Client: The target is a polymerase nucleotidyl transferase domain-containing protein from Synechococcales, possibly just one domain of it: MATLSAIRQERRSLRLAELKQGVRVVLEDHPLGEVWLFGSLARGDWDAFSDVDLLAISASSADARNLADALQSAGLGDDVLALSTDDWQRLRSGDDPYWRVIGAEALRLDTP

My starting design is a 79-residue minibinder: QIEFEIKYEDLYRSGKLDKSHVPLLKADAQIAANAVEMYEKLLANPPKDKDELRLVKRLHQKAIDIKGELEDYAKALEQ

Structure prediction before any mutation:
Amino acid sequence: MATLSAIRQERRSLRLAELKQGVRVVLEDHPLGEVWLFGSLARGDWDAFSDVDLLAISASSADARNLADALQSAGLGDDVLALSTDDWQRLRSGDDPYWRVIGAEALRLDTP
Amino acid sequence: QIEFEIKYEDLYRSGKLDKSHVPLLKADAQIAANAVEMYEKLLANPPKDKDELRLVKRLHQKAIDIKGELEDYAKALEQ
């Protein structure tokens, strides 16, 4: 008998693979952009009712916002936060508990 | 019905989601399947507003995910 936990893990893996493929397509138009996953899907405790949380990262805040808009328009994330590379580095290494948690759990989606 | 209460997560975490819930799981999966069809019809003639279109795409994907999870739960618990 398959466990419900195994079902959730299999569905998470499928969702993650679909997400990576969609991100790759969007990034064709956003050179040097980065996309990171955070939240429950990144942690592994995601279910169908959970949100998909993304970070759109680029050299400038404006380029990051454009990438975030493109990801949302492609239907790839429920919450998409836009940050410059410098702000991302500063926040994930800083003292804010919210950003420390995100920095610890975040997974790159824009690389194989 | 995309925004179902998280009752299945509560049952899952407590270990109380079992074979007795199969009829409910199937009924709720059908509701999610109906929502999938509805959102697909909306996407065939999509709203012009950017924010509305983004919302429809999010709800469409959510309905797909919910349908699949509940169907898989029902199949596993029927055995």
């Amino acid at each position: 008998m398959a466990t419900l936990s195994a079902i959730r893990q299999e569905r998470r893996s499928l969702r993650l693979a679909e997400l990576k493929q969609g991100v790759r397509v969007v990034l064709e138009d956003h050179p040097l952009g980065e996309v990171w996953l955070f939240g429950s899907l990144a942690r592994g405790d995601w279910d169908a009712f959970s949100d998909v949380d993304l970070l759109a990262i680029s050299a400038s805040s404006a380029d990051a916002r454009n990438l975030a808009d493109a990801l949302q328009s492609a239907g790839l994330g429920d919450d998409v936060l836009a940050l410059s590379t410098d702000d991302w580095q500063r926040l994930r290494s800083g003292d804010d508990p919210y950003w420390r948690v995100i920095g610890a759990e975040a997974l790159r989606l824009d690389t194989p | 019905q995309i925004e179902f209460e998280i009752k299945y997560e509560d049952l899952y975490r407590s270990g109380k989601l079992d074979k007795s819930h199969v009829p409910l799981l199937k009924a709720d999966a059908q509701i999610a399947a109906n929502a999938v069809e509805m959102y697909e019809k909306l996407l065939a003639n999509p709203p012009k507003d950017k924010d509305e279109l983004r919302l429809v795409k999010r709800l469409h994907q959510k309905a797909i995910d919910i349908k699949g999870e509940l169907e898989d739960y029902a199949k596993a618990l029927e055995q």

Where does it sit?

Consultant: Mainly, its third helix lies across the target's loop from Trp46 to Ser50. On one side, the target offers a helix bearing Leu4, Ile7, Arg8, Arg11 and Arg15; on the other, the stretch from Asp69 to Asp78. All structures and binding effects here come from computation, not measurement.

Client: The first mutant combines Glu9Pro and Leu77Ile. Binder Glu9 forms a salt bridge with target Arg8 but sits near the like-charged Asp47, while binder Leu77 touches target Leu4. Is it a poorer binder?

Consultant: No, it is predicted to be far better, and becomes the current lead. Pro9 rests against target Phe49, Ile77 keeps the Leu4 contact, and binder Arg13 gains a salt bridge with target Asp47. Relieved repulsion may help, but neither mutation can take the credit alone.

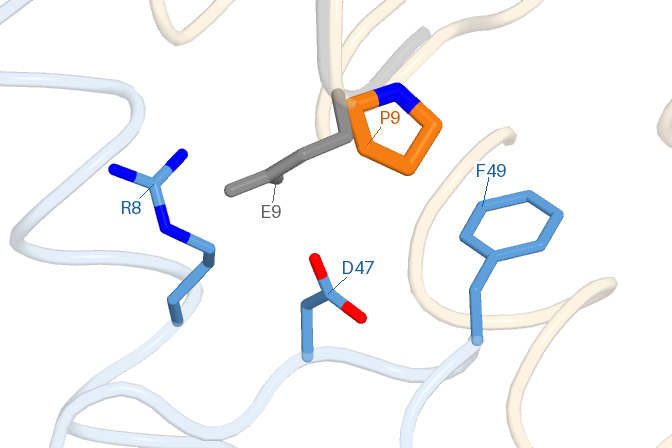
Glu9Pro with target Arg8, Asp47 and Phe49, showing the old side chain in gray, the new in orange and the target's residues in blue. Only one of the repeated predictions is pictured each time, with dashes for its possible hydrogen bonds; a bond that most other predictions lack is treated as absent in the text.

Client: I only have budget for improvements. Does Leu17Phe with Glu69Pro qualify? Binder Leu17 touches target Leu4. Binder Glu69 lies against target Asp47 and Ala48, hydrogen-bonding to the Ala48 backbone.

Consultant: It doesn't; predicted binding drops sharply, and no reliable binding arrangement emerges. Proline lacks the backbone NH that a helix needs, so it plausibly distorts the third helix, though both mutations remain suspects.

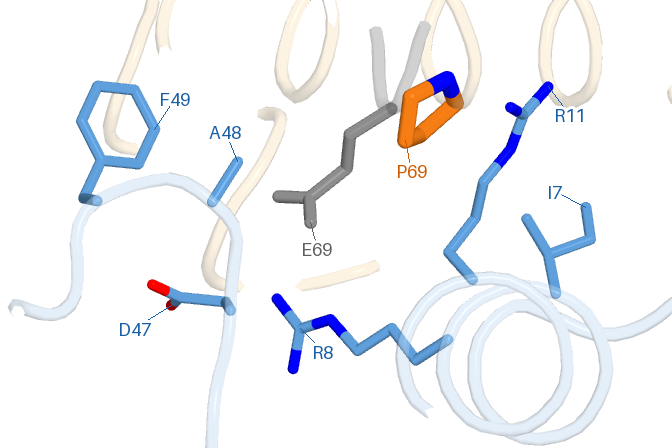
Glu69Pro with target Arg8, Arg11, Asp47 and Ala48.

Client: Which way does binding move with Tyr12Arg and Tyr73Trp? Binder Tyr12 touches target Arg8 and hydrogen-bonds to Asp47. Binder Tyr73 covers target Leu4 and Ile7 and hydrogen-bonds to Arg8.

Consultant: Steeply downward, in the prediction. Arg12 pairs with target Asp47 but puts positive charge beside Arg8, and binder Arg13 loses its own Asp47 bridge. Trp73 keeps the hydrophobic contacts without the Arg8 bond. Either change could be costly.

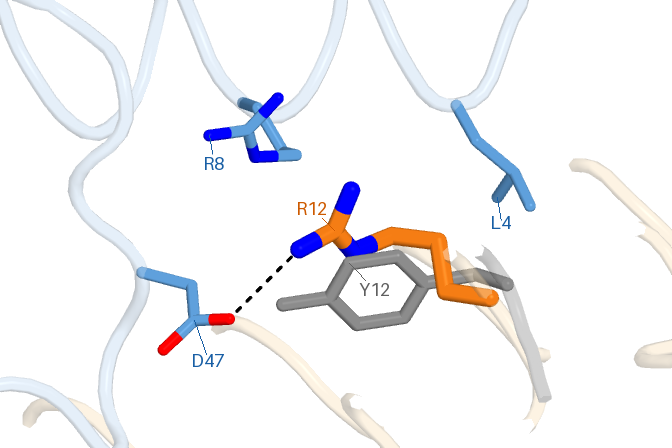
Tyr12Arg with target Leu4, Arg8 and Asp47.

Client: Is Glu69Tyr poorer than the current lead? It removes the binder acid that sits near target Asp47 and bonds to the Ala48 backbone.

Consultant: Yes, much poorer by prediction. Tyr69 hydrogen-bonds to target Arg8 and touches Arg11, Asp47 and Ala48, but the backbone bond is gone. That bond, or negative charge near the target's arginines, may be worth more than the added contacts.

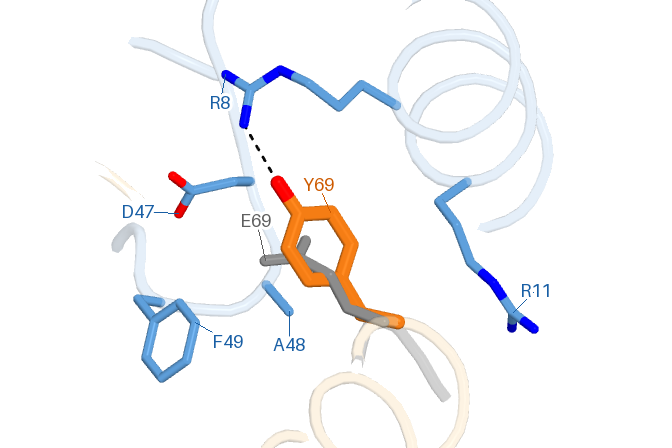
Glu69Tyr with target Arg8, Arg11, Asp47 and Ala48.

Client: Does Tyr12Gln with Tyr73Leu earn a place in my budget? Both binder tyrosines touch target Arg8, with Tyr12 also reaching Asp47, and Tyr73 reaching Leu4 and Ile7.

Consultant: No, computed binding falls a long way. Gln12 hydrogen-bonds to target Arg8 but leaves Asp47, Leu73 keeps only Leu4 and Ile7, and binder Arg13 again loses its bridge. Tyrosine's combination of ring and hydroxyl seems useful at one or both positions.

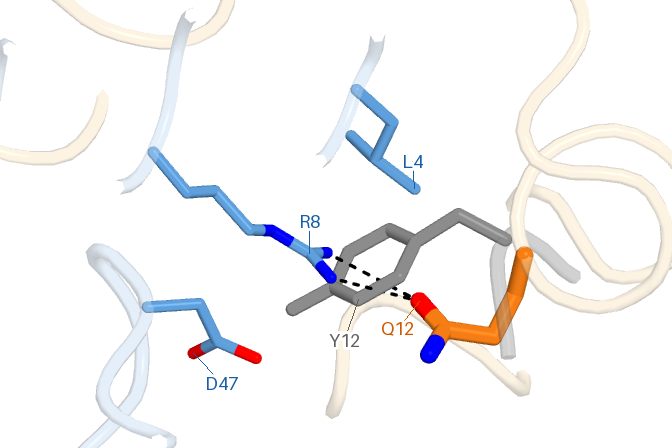
Tyr12Gln with target Leu4, Arg8 and Asp47.

Client: Where does binding go with Glu69Arg and Leu70Pro? Binder Glu69 bonds to the backbone of target Ala48, and binder Leu70 leans on target Phe49.

Consultant: Far downward, as modelled, with no trustworthy pose to inspect. Arginine would bring positive charge toward the target's arginines, and proline could disrupt the helix. Their effects cannot be separated.

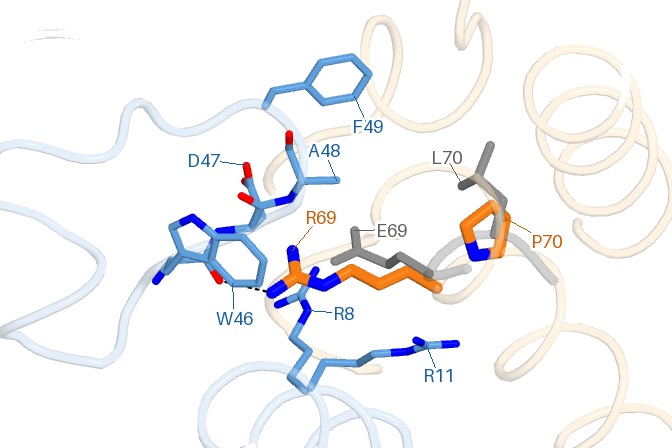
Glu69Arg and Leu70Pro with target Arg8, Arg11, Asp47, Ala48 and Phe49.

Client: Is Glu69Ser a poorer binder? It puts a small polar residue where the binder's glutamate meets target Asp47 and Ala48.

Consultant: Yes, predicted to be far poorer, and its placement is uncertain. Since both large and small replacements suffer, glutamate's reach and charge probably matter together, despite the neighboring target acid.

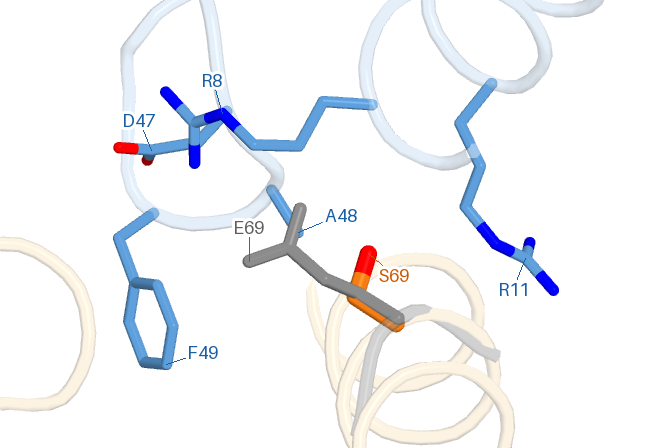
Glu69Ser with target Arg8, Arg11, Asp47 and Ala48.

Client: Does Arg54Tyr with Asp65Ile qualify as an improvement? Binder Arg54 bridges to target Asp69, touches Gln72 and hydrogen-bonds to Ser73. Binder Asp65 bridges to target Arg15 and touches Trp46 and Ala48.

Consultant: It doesn't; expected binding goes down. Tyr54 lies against target Gln72 and Ser73, and Ile65 against Arg15, Trp46 and Ala48. Both salt bridges give way to simple packing, and either loss might be responsible.

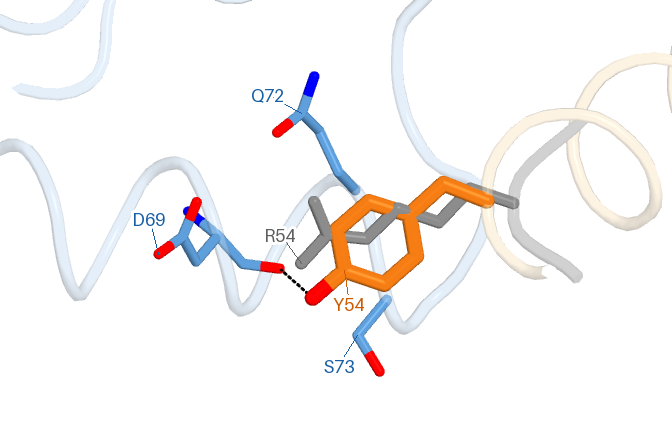
Arg54Tyr with target Asp69, Gln72 and Ser73.

Client: Which direction does Tyr8Asn take binding? Binder Tyr8 sits in a loop, against target Phe49.

Consultant: Upward, the prediction says, so this becomes the current lead. Asn8 has no lasting contact with the target. Binder Phe4 also leaves target Phe49, while binder Arg13 settles against target Asp47. Removing the ring may let neighbors fit better, but the contacts don't clearly explain the gain.

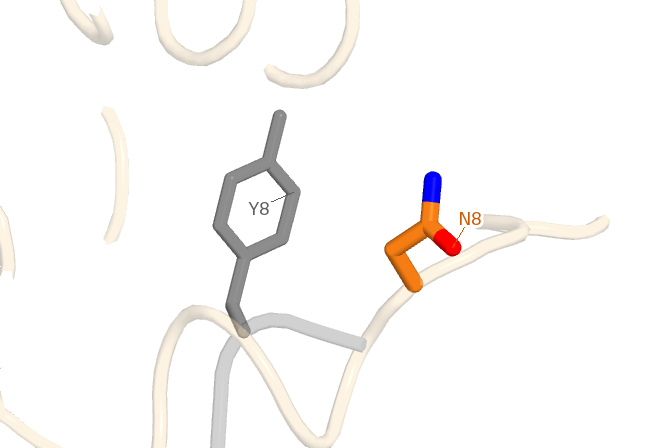
Tyr8Asn, with the old binder laid onto the new pose and no target residue close enough to draw.

Client: Is Pro46Glu with Asp65Arg poorer than the current lead? Binder Pro46 is a loop residue without a steady target contact, and binder Asp65 pairs with target Arg15.

Consultant: Yes, far poorer in the model. Glu46 likewise makes no steady contact. Arg65 touches target Trp46 but faces Arg15, turning attraction into repulsion. That is the likelier cause, although an effect on the binder's loop remains possible.

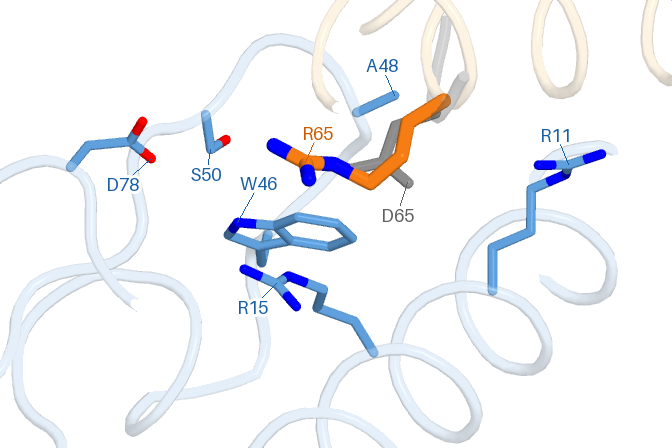
Asp65Arg with target Arg11, Arg15, Trp46 and Ala48.

Client: Should I budget for Lys57Arg? Binder Lys57 hydrogen-bonds to the backbone of target Ser73 and rests on Gly75.

Consultant: No, predicted binding declines. Arg57 keeps the backbone bond but loses the Gly75 contact. The charge is unchanged, so the broader tip of arginine may simply fit less well.

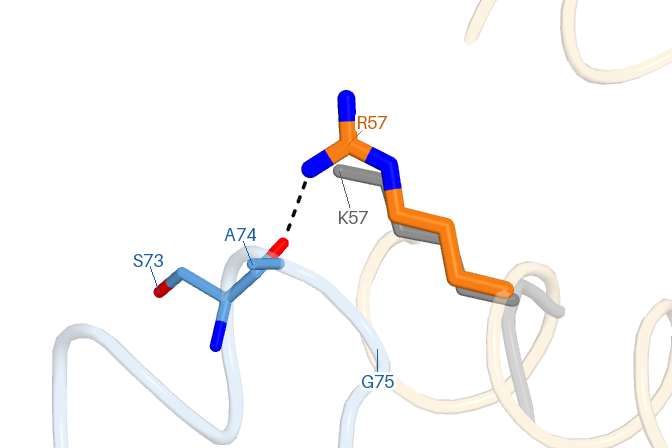
Lys57Arg with target Ser73, Ala74 and Gly75.

Client: Which way does Asp65Asn move things? Binder Asp65 has its bridge to target Arg15 and its contacts with Trp46 and Ala48.

Consultant: Downward, as computed. Asn65 keeps the packing without the bridge, and binder Arg58 loses its bridge to target Asp78. Asparagine is nearly the same shape, which points to charge as the requirement, consistent with the isoleucine and arginine mutants.

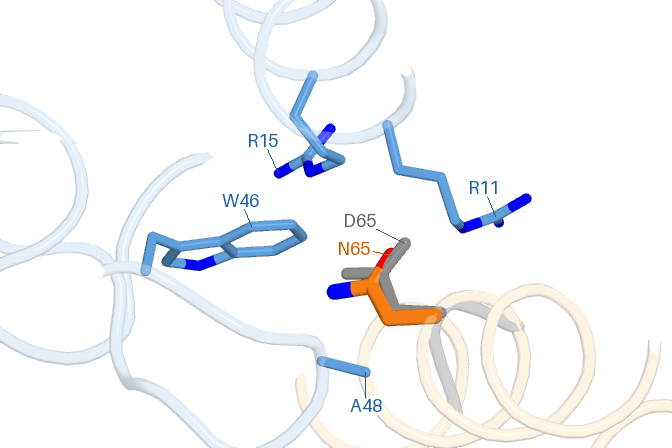
Asp65Asn with target Arg11, Arg15, Trp46 and Ala48.

Client: Pro9Glu restores the starting residue where binder Pro9 touches target Phe49. Is it a poorer binder?

Consultant: No, it is predicted to be better, and is now the current lead, retaining Asn8 and Ile77. Glu9 lies against target Phe49 without regaining its Arg8 bridge. The backbones of binder Tyr12 and Arg13 now hydrogen-bond to target Arg8, perhaps because the first helix sits differently. So proline is unnecessary in this background, hinting that Leu77Ile contributed to the first gain.

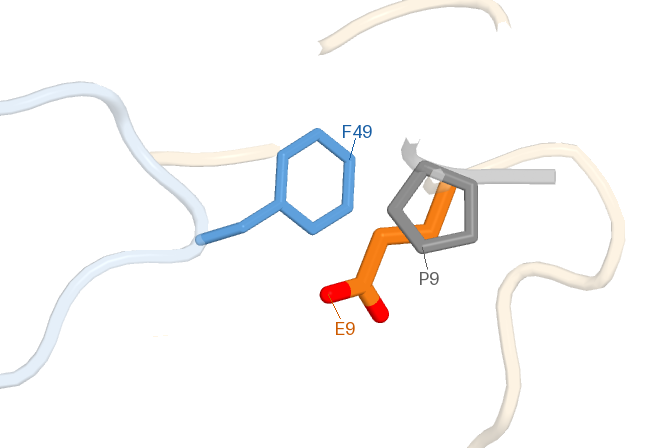
Pro9Glu with target Phe49.

Client: Is Ala76Ile worth my budget? Binder Ala76 only grazes target Ala2 and Ile7.

Consultant: It isn't; modelled binding goes down. Ile76 makes fuller contact with both, but binder Leu17 leaves target Leu4, and binder Glu69 shifts from target Asp47 toward Arg8. The extra bulk may nudge the binder out of position.

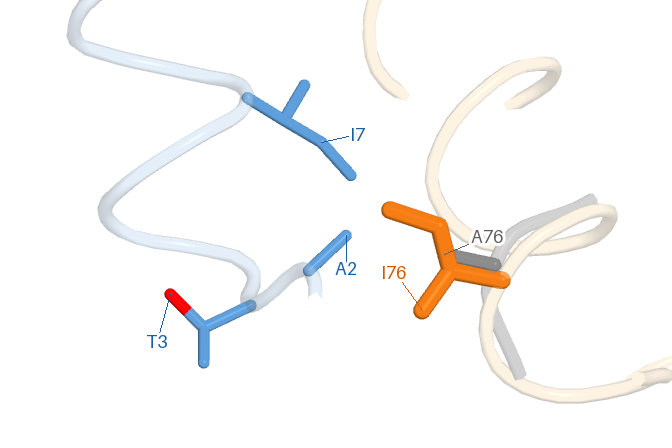
Ala76Ile with target Ala2, Thr3 and Ile7.

Client: Where does Ile66Val take binding? Binder Ile66 sits against target Ala48 and Phe49.

Consultant: Nowhere; the prediction stays about flat, and the current lead stands. Val66 keeps both contacts, so isoleucine's extra carbon appears dispensable.

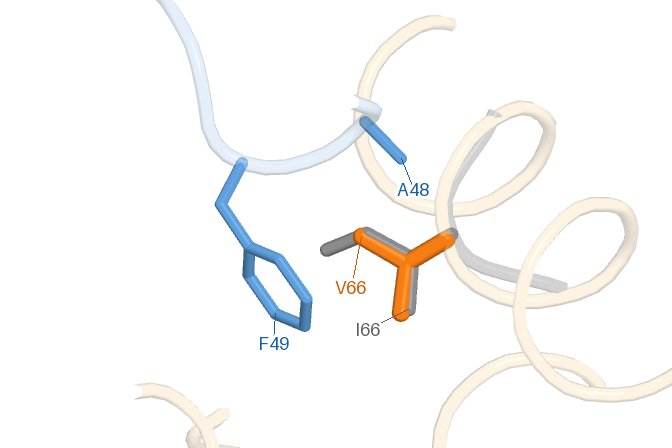
Ile66Val with target Ala48 and Phe49.

Client: Is Arg54Tyr alone a poorer binder? Binder Arg54 still engages target Asp69, Gln72 and Ser73.

Consultant: No, it is predicted to be roughly equivalent, so Arg54 stays. Tyr54 keeps target Gln72 and hydrogen-bonds to the Gly77 backbone, while binder Arg58 adds a bond to the backbone of target Asp78. These may offset the lost bridge. That implicates Asp65Ile in the earlier pair, though the background has changed.

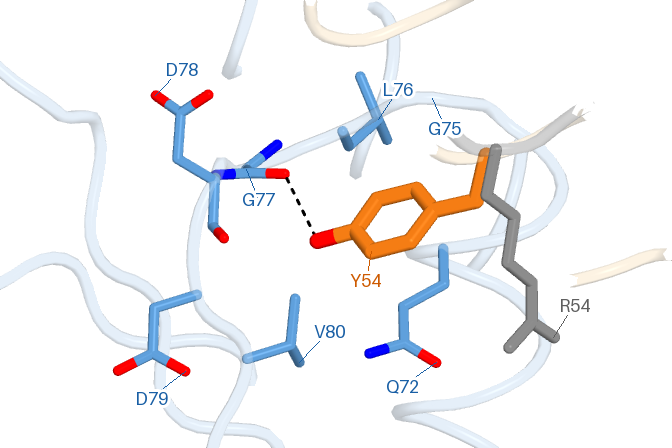
Arg54Tyr with target Gln72, Gly77 and Asp78.

Client: Does Leu70Phe qualify for the budget? Binder Leu70 contacts target Phe49.

Consultant: It doesn't; binding is expected to weaken. Phe70 still meets target Phe49, but neighboring binder Glu69 moves off target Asp47. The larger ring may disturb the fit along this loop.

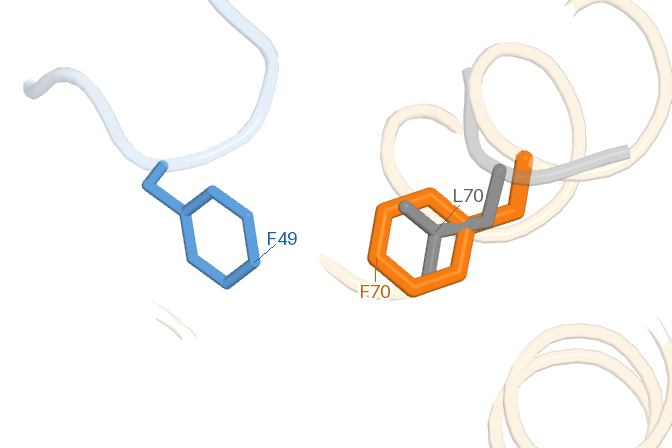
Leu70Phe with target Phe49.

Client: Which direction does binding move with Glu9Val and Gln61Arg? Binder Glu9 touches target Phe49, and binder Gln61 touches target Arg15.

Consultant: Downward, by prediction. Val9 keeps the Phe49 contact. Arg61 gains a salt bridge with target Glu18 but sits near Arg15. Repulsion there is plausible, though valine, a weak helix former, could share the blame.

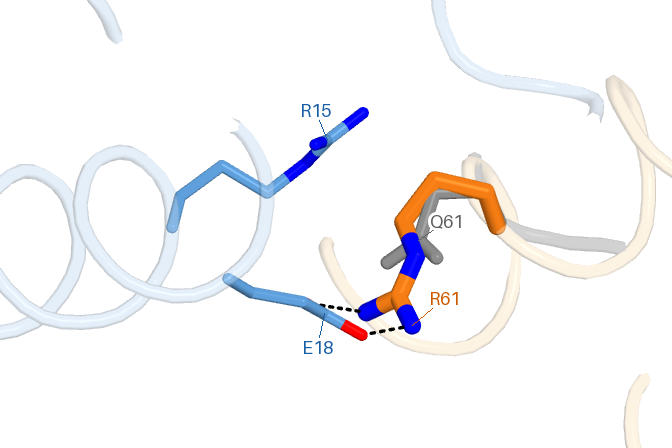
Gln61Arg with target Arg15 and Glu18.

Client: Is Leu17Phe alone poorer than the current lead? Binder Leu17 rests on target Leu4.

Consultant: No, the two are about equal in the model, so Leu17 stays. Phe17 makes the same contact, suggesting that either hydrophobic residue serves and that Glu69Pro caused the earlier pair's drop.

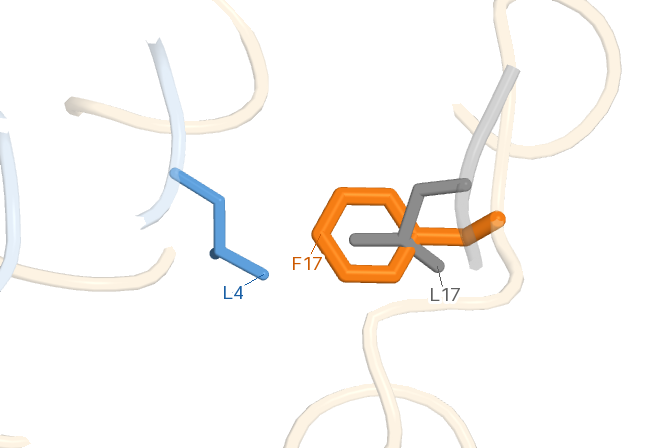
Leu17Phe with target Leu4.

Client: Which design comes out best overall?

Consultant: The Pro9Glu mutant, which differs from the start only by Tyr8Asn and Leu77Ile. It is predicted to bind far better than the start, with a confidently modelled interface: QIEFEIKNEDLYRSGKLDKSHVPLLKADAQIAANAVEMYEKLLANPPKDKDELRLVKRLHQKAIDIKGELEDYAKAIEQ

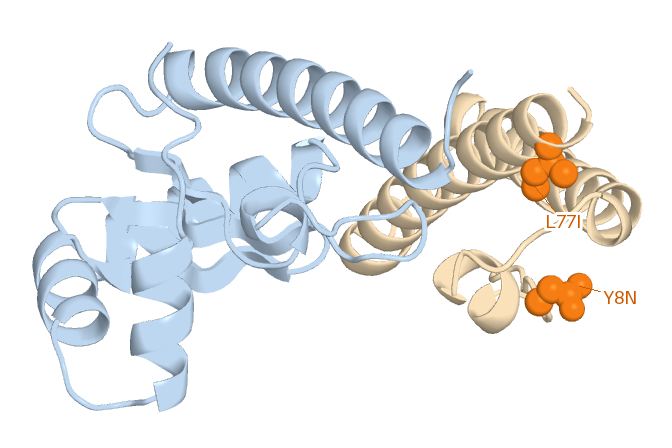
The whole final complex, with the target in pale blue, the binder in pale orange and the side chains that differ from the start as orange spheres.

Client: So what does this target want from a binder?

Consultant: The predictions favor acids along its arginine-rich helix: binder Asp65 paired with target Arg15, and binder Glu69 beside target Arg11, bonding to the Ala48 backbone. Binder Asp72 also bridges to target Arg11, and binder Arg13 to target Asp47, though neither is varied here.

Against target Phe49, they favor modest aliphatic residues: isoleucine or valine at binder position 66, and leucine at 70. Near target Leu4, Ile7 and Arg8, they favor keeping binder Tyr12 and Tyr73, although these are only changed together. Elsewhere on the binder, they prefer asparagine to tyrosine at 8, glutamate to proline at 9, and lysine to arginine at 57. Ile77 is retained, while position 54 accepts arginine or tyrosine, and 17 leucine or phenylalanine.

They disfavor losing the acids at binder positions 65 and 69 or adding bulk at 70 and 76. From paired mutations, they also argue against proline in the third helix and new positive charge beside target Arg8 or Arg15.